The starting design is a 117-residue nanobody, modelled against the strands and an adjoining helix of IbaG/YrbA, an acid stress-induced BolA-like protein from Gammaproteobacteria. Every structure and binding effect described here is computed rather than measured.

Target sequence: MSADEVKALLEQALPDTTFEVEGGGAKFSVRAIGDIFAGKRPVQRQQTIYGVLNDKIASGEIHAVTMALFTPDEWSAQEN

Starting nanobody: QVQLVESGGGLVQPGGSLRLSCAASRSLSDFINVGWYRQAPGKERESVASHWEGFPIRYADSVKGRFTISRDNAKNTVYLQMNSLKPEDTAVYYCTTLLKGGTERSWGQGTQVTVSS

Computed backbone of the complex, before any changes:
Amino acid sequence: MSADEVKALLEQALPDTTFEVEGGGAKFSVRAIGDIFAGKRPVQRQQTIYGVLNDKIASGEIHAVTMALFTPDEWSAQEN
Amino acid sequence: QVQLVESGGGLVQPGGSLRLSCAASRSLSDFINVGWYRQAPGKERESVASHWEGFPIRYADSVKGRFTISRDNAKNTVYLQMNSLKPEDTAVYYCTTLLKGGTERSWGQGTQVTVSS
Repeated sequence: MSADEVKALLEQALPDTTFEVEGGGAKFSVRAIGDIFAGKRPVQRQQTIYGVLNDKIASGEIHAVTMALFTPDEWSAQEN
Repeated sequence: QVQLVESGGGLVQPGGSLRLSCAASRSLSDFINVGWYRQAPGKERESVASHWEGFPIRYADSVKGRFTISRDNAKNTVYLQMNSLKPEDTAVYYCTTLLKGGTERSWGQGTQVTVSS
């Protein structure tokens, strides 16, 4: 798969969340910013992303996903 | 818990070079982000260089082409190579990291860089 294809899957499933995706083949890095992560612990945030990508992981099209997952307030603190 | 210790700052003439080091108390593979910030007197802190795992390195426009972030995983150390230094680069430089799965950065205490003739 390509990074653009992974980004499209994520955007379609989670339209109110901002995604940046890099990588290719079967290894990808995802950075996501969305209110959907509010009140969720790290594992719960990761499960939200895995839930979208589940079929591609099961098929072996995706082997590894590195994730950086923030609420908008948390992300604003990163850019400063 | 992460401890970061910067070193390599000092006084240098315009056009000179310095290499800053940041020793981390953990493996660099534990971080989703490593970076360098700086703060000049009376100014807001600004990002100088930032590297999110798997993404292209980002530099501030004011330092692009002159500064290079790098790392030595064996020494758990992040570097900032600073070339063609200008008086405007005078600031306290801070190393910063973010753990995988974390949302709060760790910061060093900073190292002073002074560029003056």

Numbering runs sequentially along each chain, not by an antibody scheme. The nanobody's CDR2 loop lies on the target's strands through Trp52, Glu53, Phe55 and Pro56. Its CDR3 loop, with Leu98, Thr103 and Arg105, meets the target around Phe70, Glu74 and Gln78, while framework residues Tyr37 and Arg45 hydrogen-bond to the backbone at the target's C-terminal end. Each design mutates one nanobody residue in the baseline, meaning the best design so far.

## Leu98Tyr

Leu98, in CDR3, rests against the target's Phe70. Does Leu98Tyr do anything to predicted binding at all?

Yes, it weakens it greatly, and the baseline stays. The model finds no reliable placement for this design. Tyrosine's rigid ring and polar tip may not fit where leucine does.

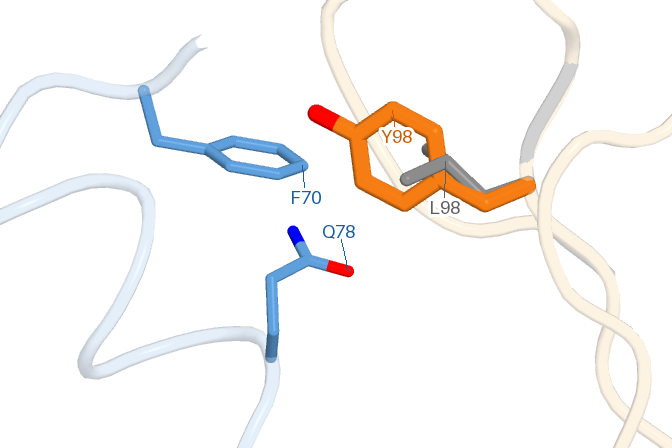
Leu98Tyr laid onto the earlier pose, with the old side chain gray, the new one orange and the target's Phe70 and Gln78 blue. Dashes in these pictures mark polar contacts in a single prediction; some don't hold up in repeat predictions, and the text doesn't count them.

## Arg105Asn

Arg105, also in CDR3, hydrogen-bonds to the target's Gln78. Does Arg105Asn sacrifice predicted binding strength?

Yes, strength is lost, so arginine stays. The pose becomes uncertain. Asparagine can form hydrogen bonds, but it may lack the reach or the charge to stand in for arginine.

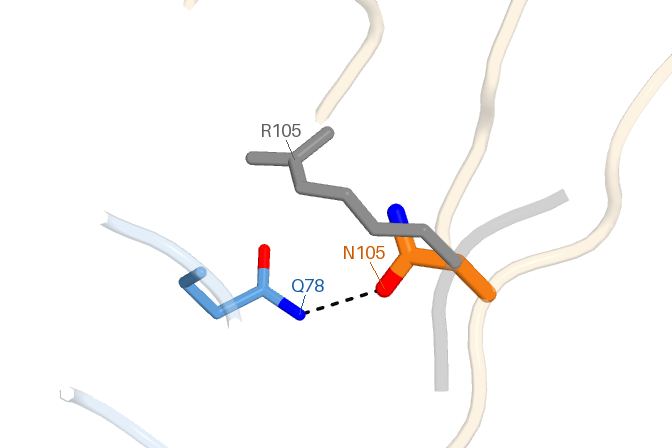
Arg105Asn beside the target's Gln78.

## Gly54Arg

Gly54, in CDR2, only grazes the target's Glu22 and Ser29. Which better describes Gly54Arg in the model: a stronger binder than the baseline, or a weaker one?

A much weaker one, and it is dropped. No dependable pose emerges. Arginine could in principle pair with a glutamate, but this loop may have no room for it, or may need a backbone bend that glycine makes easily.

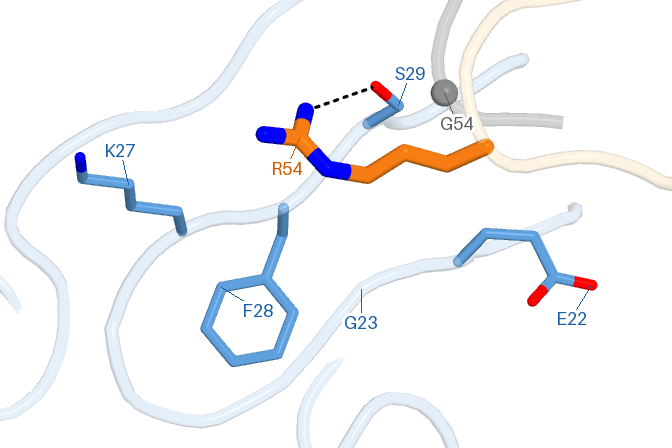
Gly54Arg with the target's Glu22, Gly23, Lys27, Phe28 and Ser29.

## Arg105Gly

Arg105Gly removes the side chain that hydrogen-bonds to the target's Gln78. What happens to binding?

It is predicted to fall sharply, leaving the baseline unchanged. The nanobody can no longer be placed with confidence. Glycine offers no replacement for arginine's contact and may also loosen the loop.

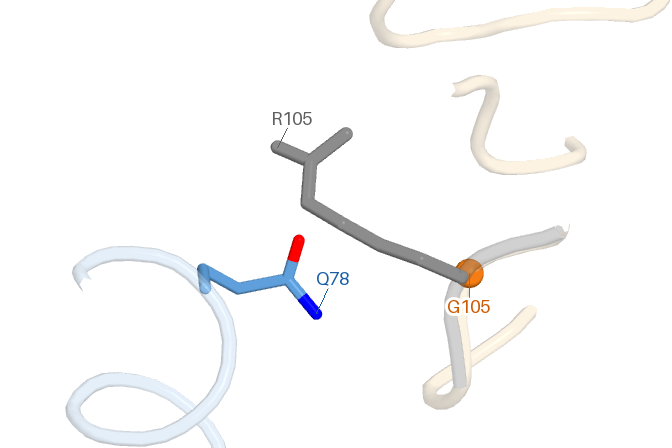
Arg105Gly near the target's Gln78.

## Trp52Phe

Trp52, in CDR2, spans the target's Arg31, Ala68, Phe70, Trp75 and Gln78. Does Trp52Phe have any effect on modelled binding?

Yes, it weakens it, and tryptophan is kept. The resulting pose is unreliable. Phenylalanine is still aromatic, but its single ring probably covers too little of a patch that runs from the strands to the helix.

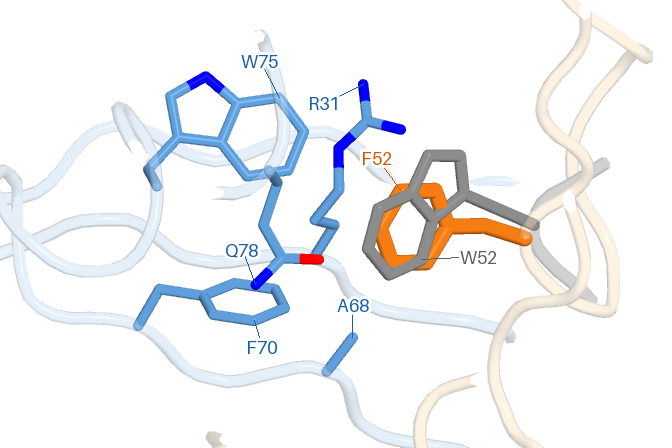
Trp52Phe among the target's Arg31, Ala68, Phe70, Trp75 and Gln78.

## Thr103Val

Thr103, in CDR3, sits against the target's Phe70 and Glu74, and its backbone hydrogen-bonds to Gln78. Does Thr103Val give up binding strength?

No, predicted strength improves, and this design becomes the baseline. Valine keeps those contacts, although the nanobody's Trp52 loses its packing with the target's Arg31. The mutation swaps a hydroxyl for a methyl with little change in shape, which probably suits the nonpolar ring of Phe70.

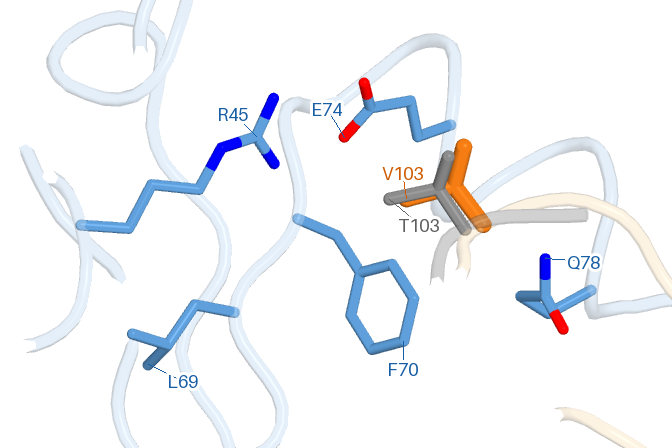
Thr103Val with the target's Arg45, Leu69, Phe70, Glu74 and Gln78.

## Gly101Phe

Gly101, in CDR3, brushes the target's Pro42. Is Gly101Phe expected to bind more strongly than the baseline, or more weakly?

More weakly, so glycine remains. The new ring does pack against the target's Pro42 and Gln46, so the contacts do not explain the decline. Perhaps the loop pays more for losing glycine's flexibility than it gains from the packing.

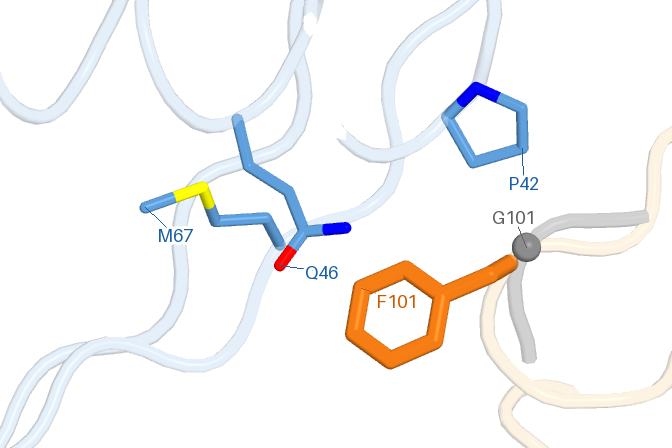
Gly101Phe with the target's Pro42, Gln46 and Met67.

## Leu98Val

Leu98Val shortens the side chain that leans on the target's Phe70. What happens to binding in this design?

It is predicted to stay about level, and the baseline keeps leucine. Valine leaves Phe70 and makes only glancing contact with the target's Gln78. This suggests that the position can do without Phe70 and tolerates a smaller aliphatic group.

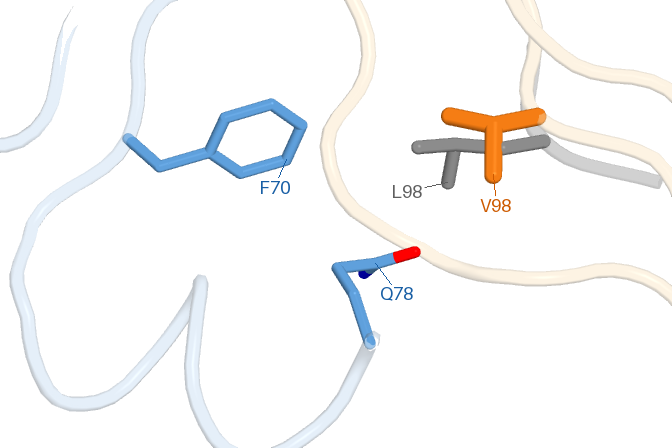
Leu98Val with the target's Phe70 and Gln78.

## Arg105His

Arg105 still hydrogen-bonds to the target's Gln78. Does Arg105His change predicted binding at all?

Yes, it weakens it severely, and the mutation is discarded. The model settles on no trustworthy arrangement. Histidine is shorter, stiffer and mostly uncharged at neutral pH, and any of these differences could matter.

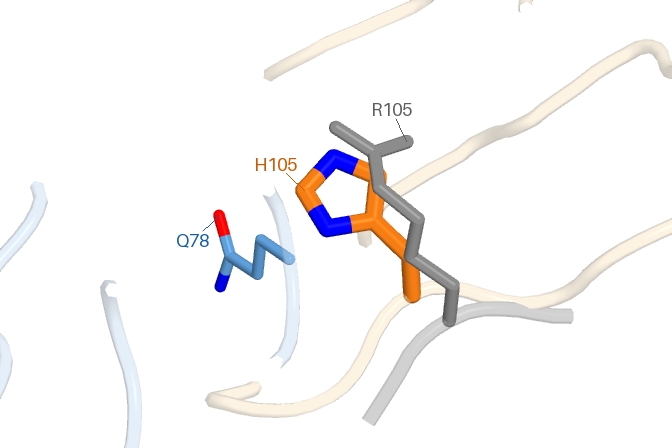
Arg105His next to the target's Gln78.

## Phe55Tyr

Phe55, in CDR2, lies across the target's Glu20, Glu22, Ser29 and Arg31. Does Phe55Tyr cost any binding strength?

Yes, the predicted cost is large, and phenylalanine stays. One added hydroxyl is enough to leave the pose in doubt. Despite its polar neighbours, the ring probably sits so snugly on the strands that a hydroxyl would clash or be buried without a partner.

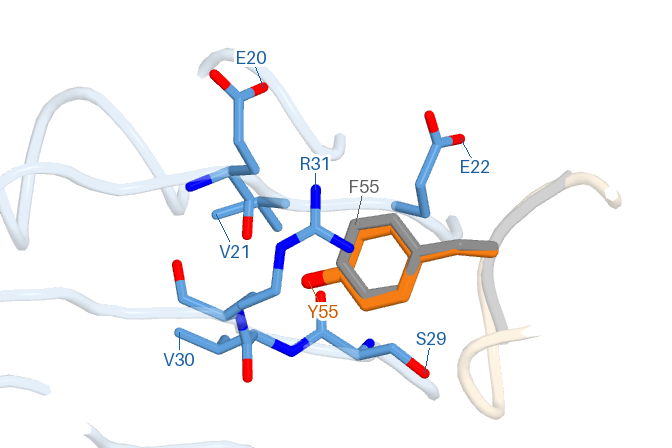
Phe55Tyr laid onto the earlier pose, with the target's Glu20, Val21, Glu22, Ser29, Val30 and Arg31.

## Lys100Arg

Lys100, in CDR3, has no lasting contact with the target. Which describes Lys100Arg better: a stronger predicted binder than the baseline, or a weaker one?

A stronger one, and it joins Val103 in the new baseline. Arginine just reaches the target's Thr66, and the nanobody's Trp52 regains its packing with the target's Arg31. The charge is unchanged, so arginine's longer, broader tip may help seat the loop, though so light a contact hardly explains the gain.

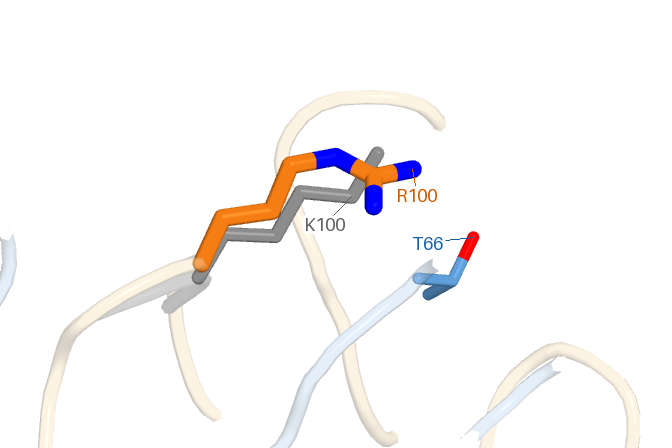
Lys100Arg near the target's Thr66.

## Arg105His with Arg100 present

Arg105His again replaces the hydrogen-bond partner of the target's Gln78, now in the baseline carrying Arg100. What happens to binding?

It is predicted to drop steeply, so Arg105 stays. This time histidine both hydrogen-bonds to Gln78 and packs against it. Elsewhere, the nanobody's Ile32 picks up the target's Thr66 and Ala68, while Trp52 loses Gln78. A hydrogen bond from position 105 is apparently not enough, and arginine's length or charge may be needed too.

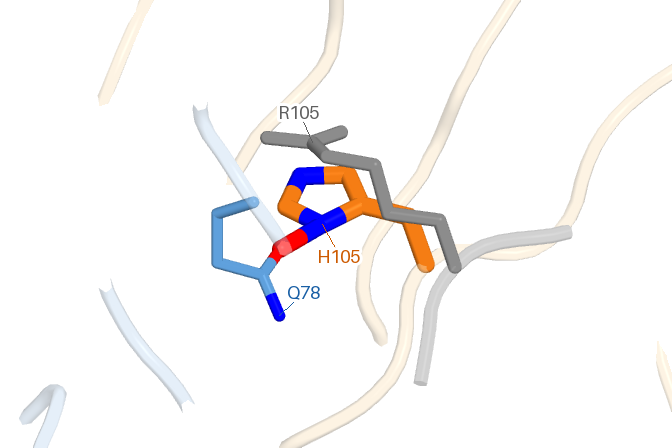
Arg105His in the Arg100 baseline, beside the target's Gln78.

## Gly54Glu

Gly54 remains in faint contact with the target's Glu22 and Ser29. Does Gly54Glu do anything to computed binding?

Yes, it weakens it greatly and is not kept. No reliable pose is found. Repulsion from Glu22 could contribute, but positively charged arginine fares badly here too, so crowding or backbone strain is the likelier shared cause.

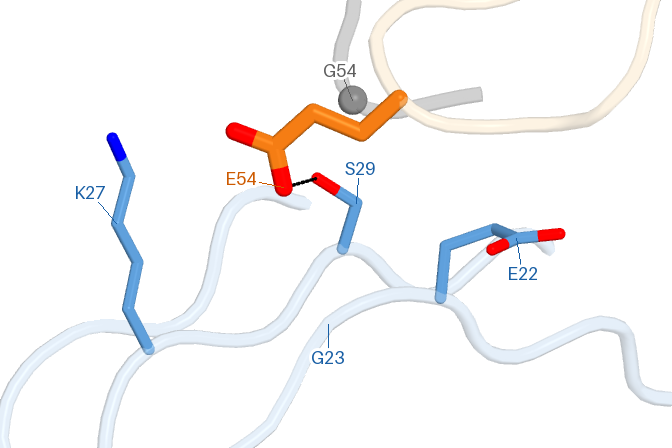
Gly54Glu with the target's Glu22, Gly23, Lys27 and Ser29.

## Leu98Gln

Leu98Gln puts an amide in place of the leucine that meets the target's Phe70. Does it sacrifice predicted strength?

Yes, a great deal, and the baseline holds. The nanobody's placement becomes uncertain. Glutamine is close to leucine in size, so the likely trouble is a polar group in a spot that prefers hydrocarbon.

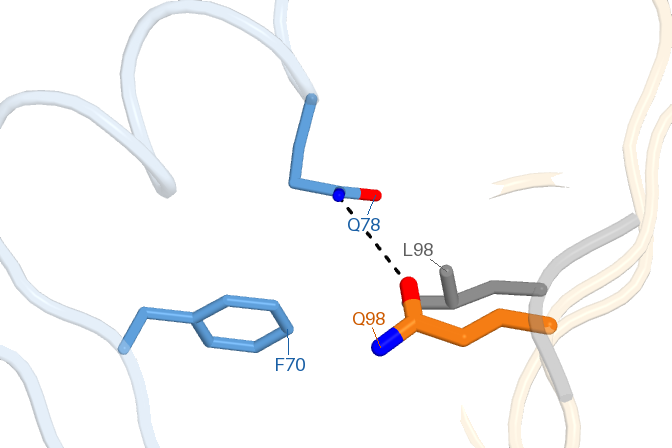
Leu98Gln with the target's Phe70 and Gln78.

## Leu98Ile

Leu98Ile moves the branch point of the side chain that packs against the target's Phe70. Is this a stronger or a weaker binder than the baseline in the model?

A stronger one, and it becomes the baseline, retaining Arg100 and Val103. Isoleucine packs against the target's Gln78 instead of Phe70. The nanobody's Arg105 gains a hydrogen bond to the Gln78 backbone, while Tyr37 and Val103 lose their hydrogen bonds to that residue. Isoleucine branches like valine but has an extra carbon, which may turn a glancing contact into useful packing.

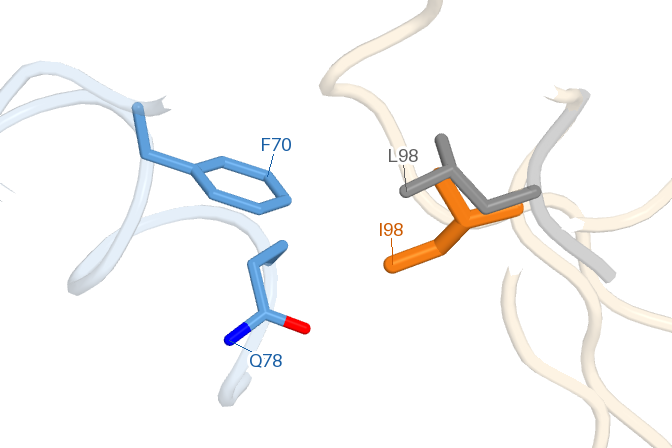
Leu98Ile with the target's Phe70 and Gln78.

## Val103Tyr

Val103 nestles against the target's Phe70 and Glu74. What happens to binding with Val103Tyr?

It is predicted to go down a long way, and valine is retained. Tyrosine touches the same residues, so the contacts alone give no explanation. Since valine also outdoes threonine, the site probably prefers a compact, nonpolar side chain.

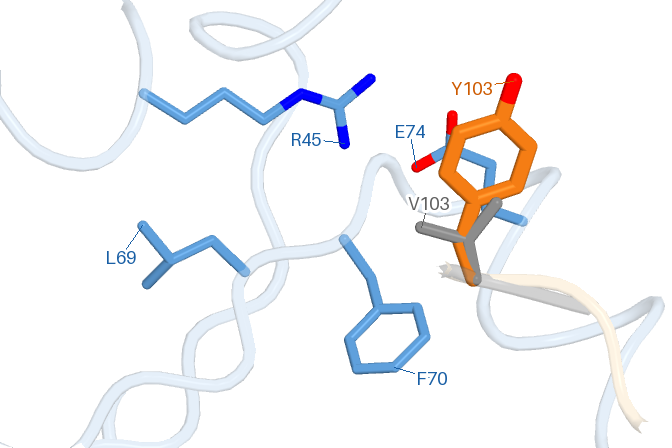
Val103Tyr with the target's Arg45, Leu69, Phe70 and Glu74.

## What this target wants

The best design overall carries Leu98Ile, Lys100Arg and Thr103Val, all conservative changes in CDR3. It is predicted to bind far better than the starting nanobody, and its interface is modelled with confidence.

Final nanobody: QVQLVESGGGLVQPGGSLRLSCAASRSLSDFINVGWYRQAPGKERESVASHWEGFPIRYADSVKGRFTISRDNAKNTVYLQMNSLKPEDTAVYYCTTILRGGVERSWGQGTQVTVSS

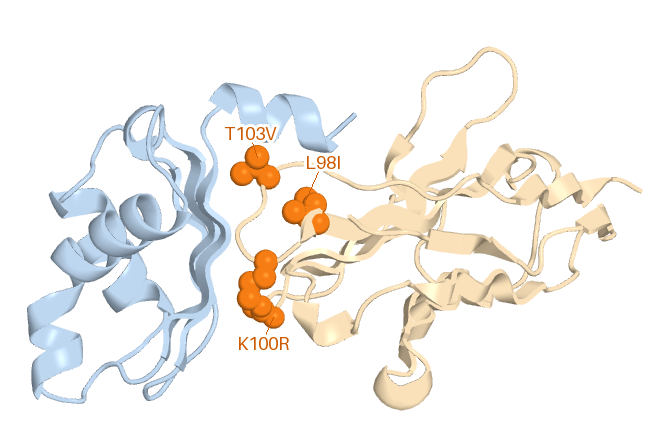
The final complex, with the target pale blue, the nanobody pale orange and the side chains that differ from the start as orange spheres.

In CDR2, the predictions favor keeping the original aromatic residues. Trp52 covers the target's Arg31, Ala68, Phe70 and Trp75, and Phe55 lies across the strands at Glu20 to Glu22 and Ser29 to Arg31. Even close relatives, a smaller ring at 52 or an added hydroxyl at 55, lower predicted binding. Between them, Gly54 fares far better than a long side chain of either charge. The nanobody's Glu53 hydrogen-bonds through its backbone to the target's Ser29 and Pro56 rests on Glu22, though neither is tested by mutation.

In CDR3, the predictions favor branched aliphatic side chains: isoleucine at 98 against the target's Gln78, and valine at 103 against Phe70 and Glu74. Position 105 calls for arginine, which hydrogen-bonds to both the side chain and the backbone of Gln78, and arginine is also preferred to lysine at 100. The framework's Tyr37 and Trp107, also untested, pack against the target's Glu79 and Asn80.

The predictions argue against tyrosine at 98 or 103, glutamine at 98, shorter side chains at 105, and replacing Gly101 with a bulky ring, even one that finds new contacts.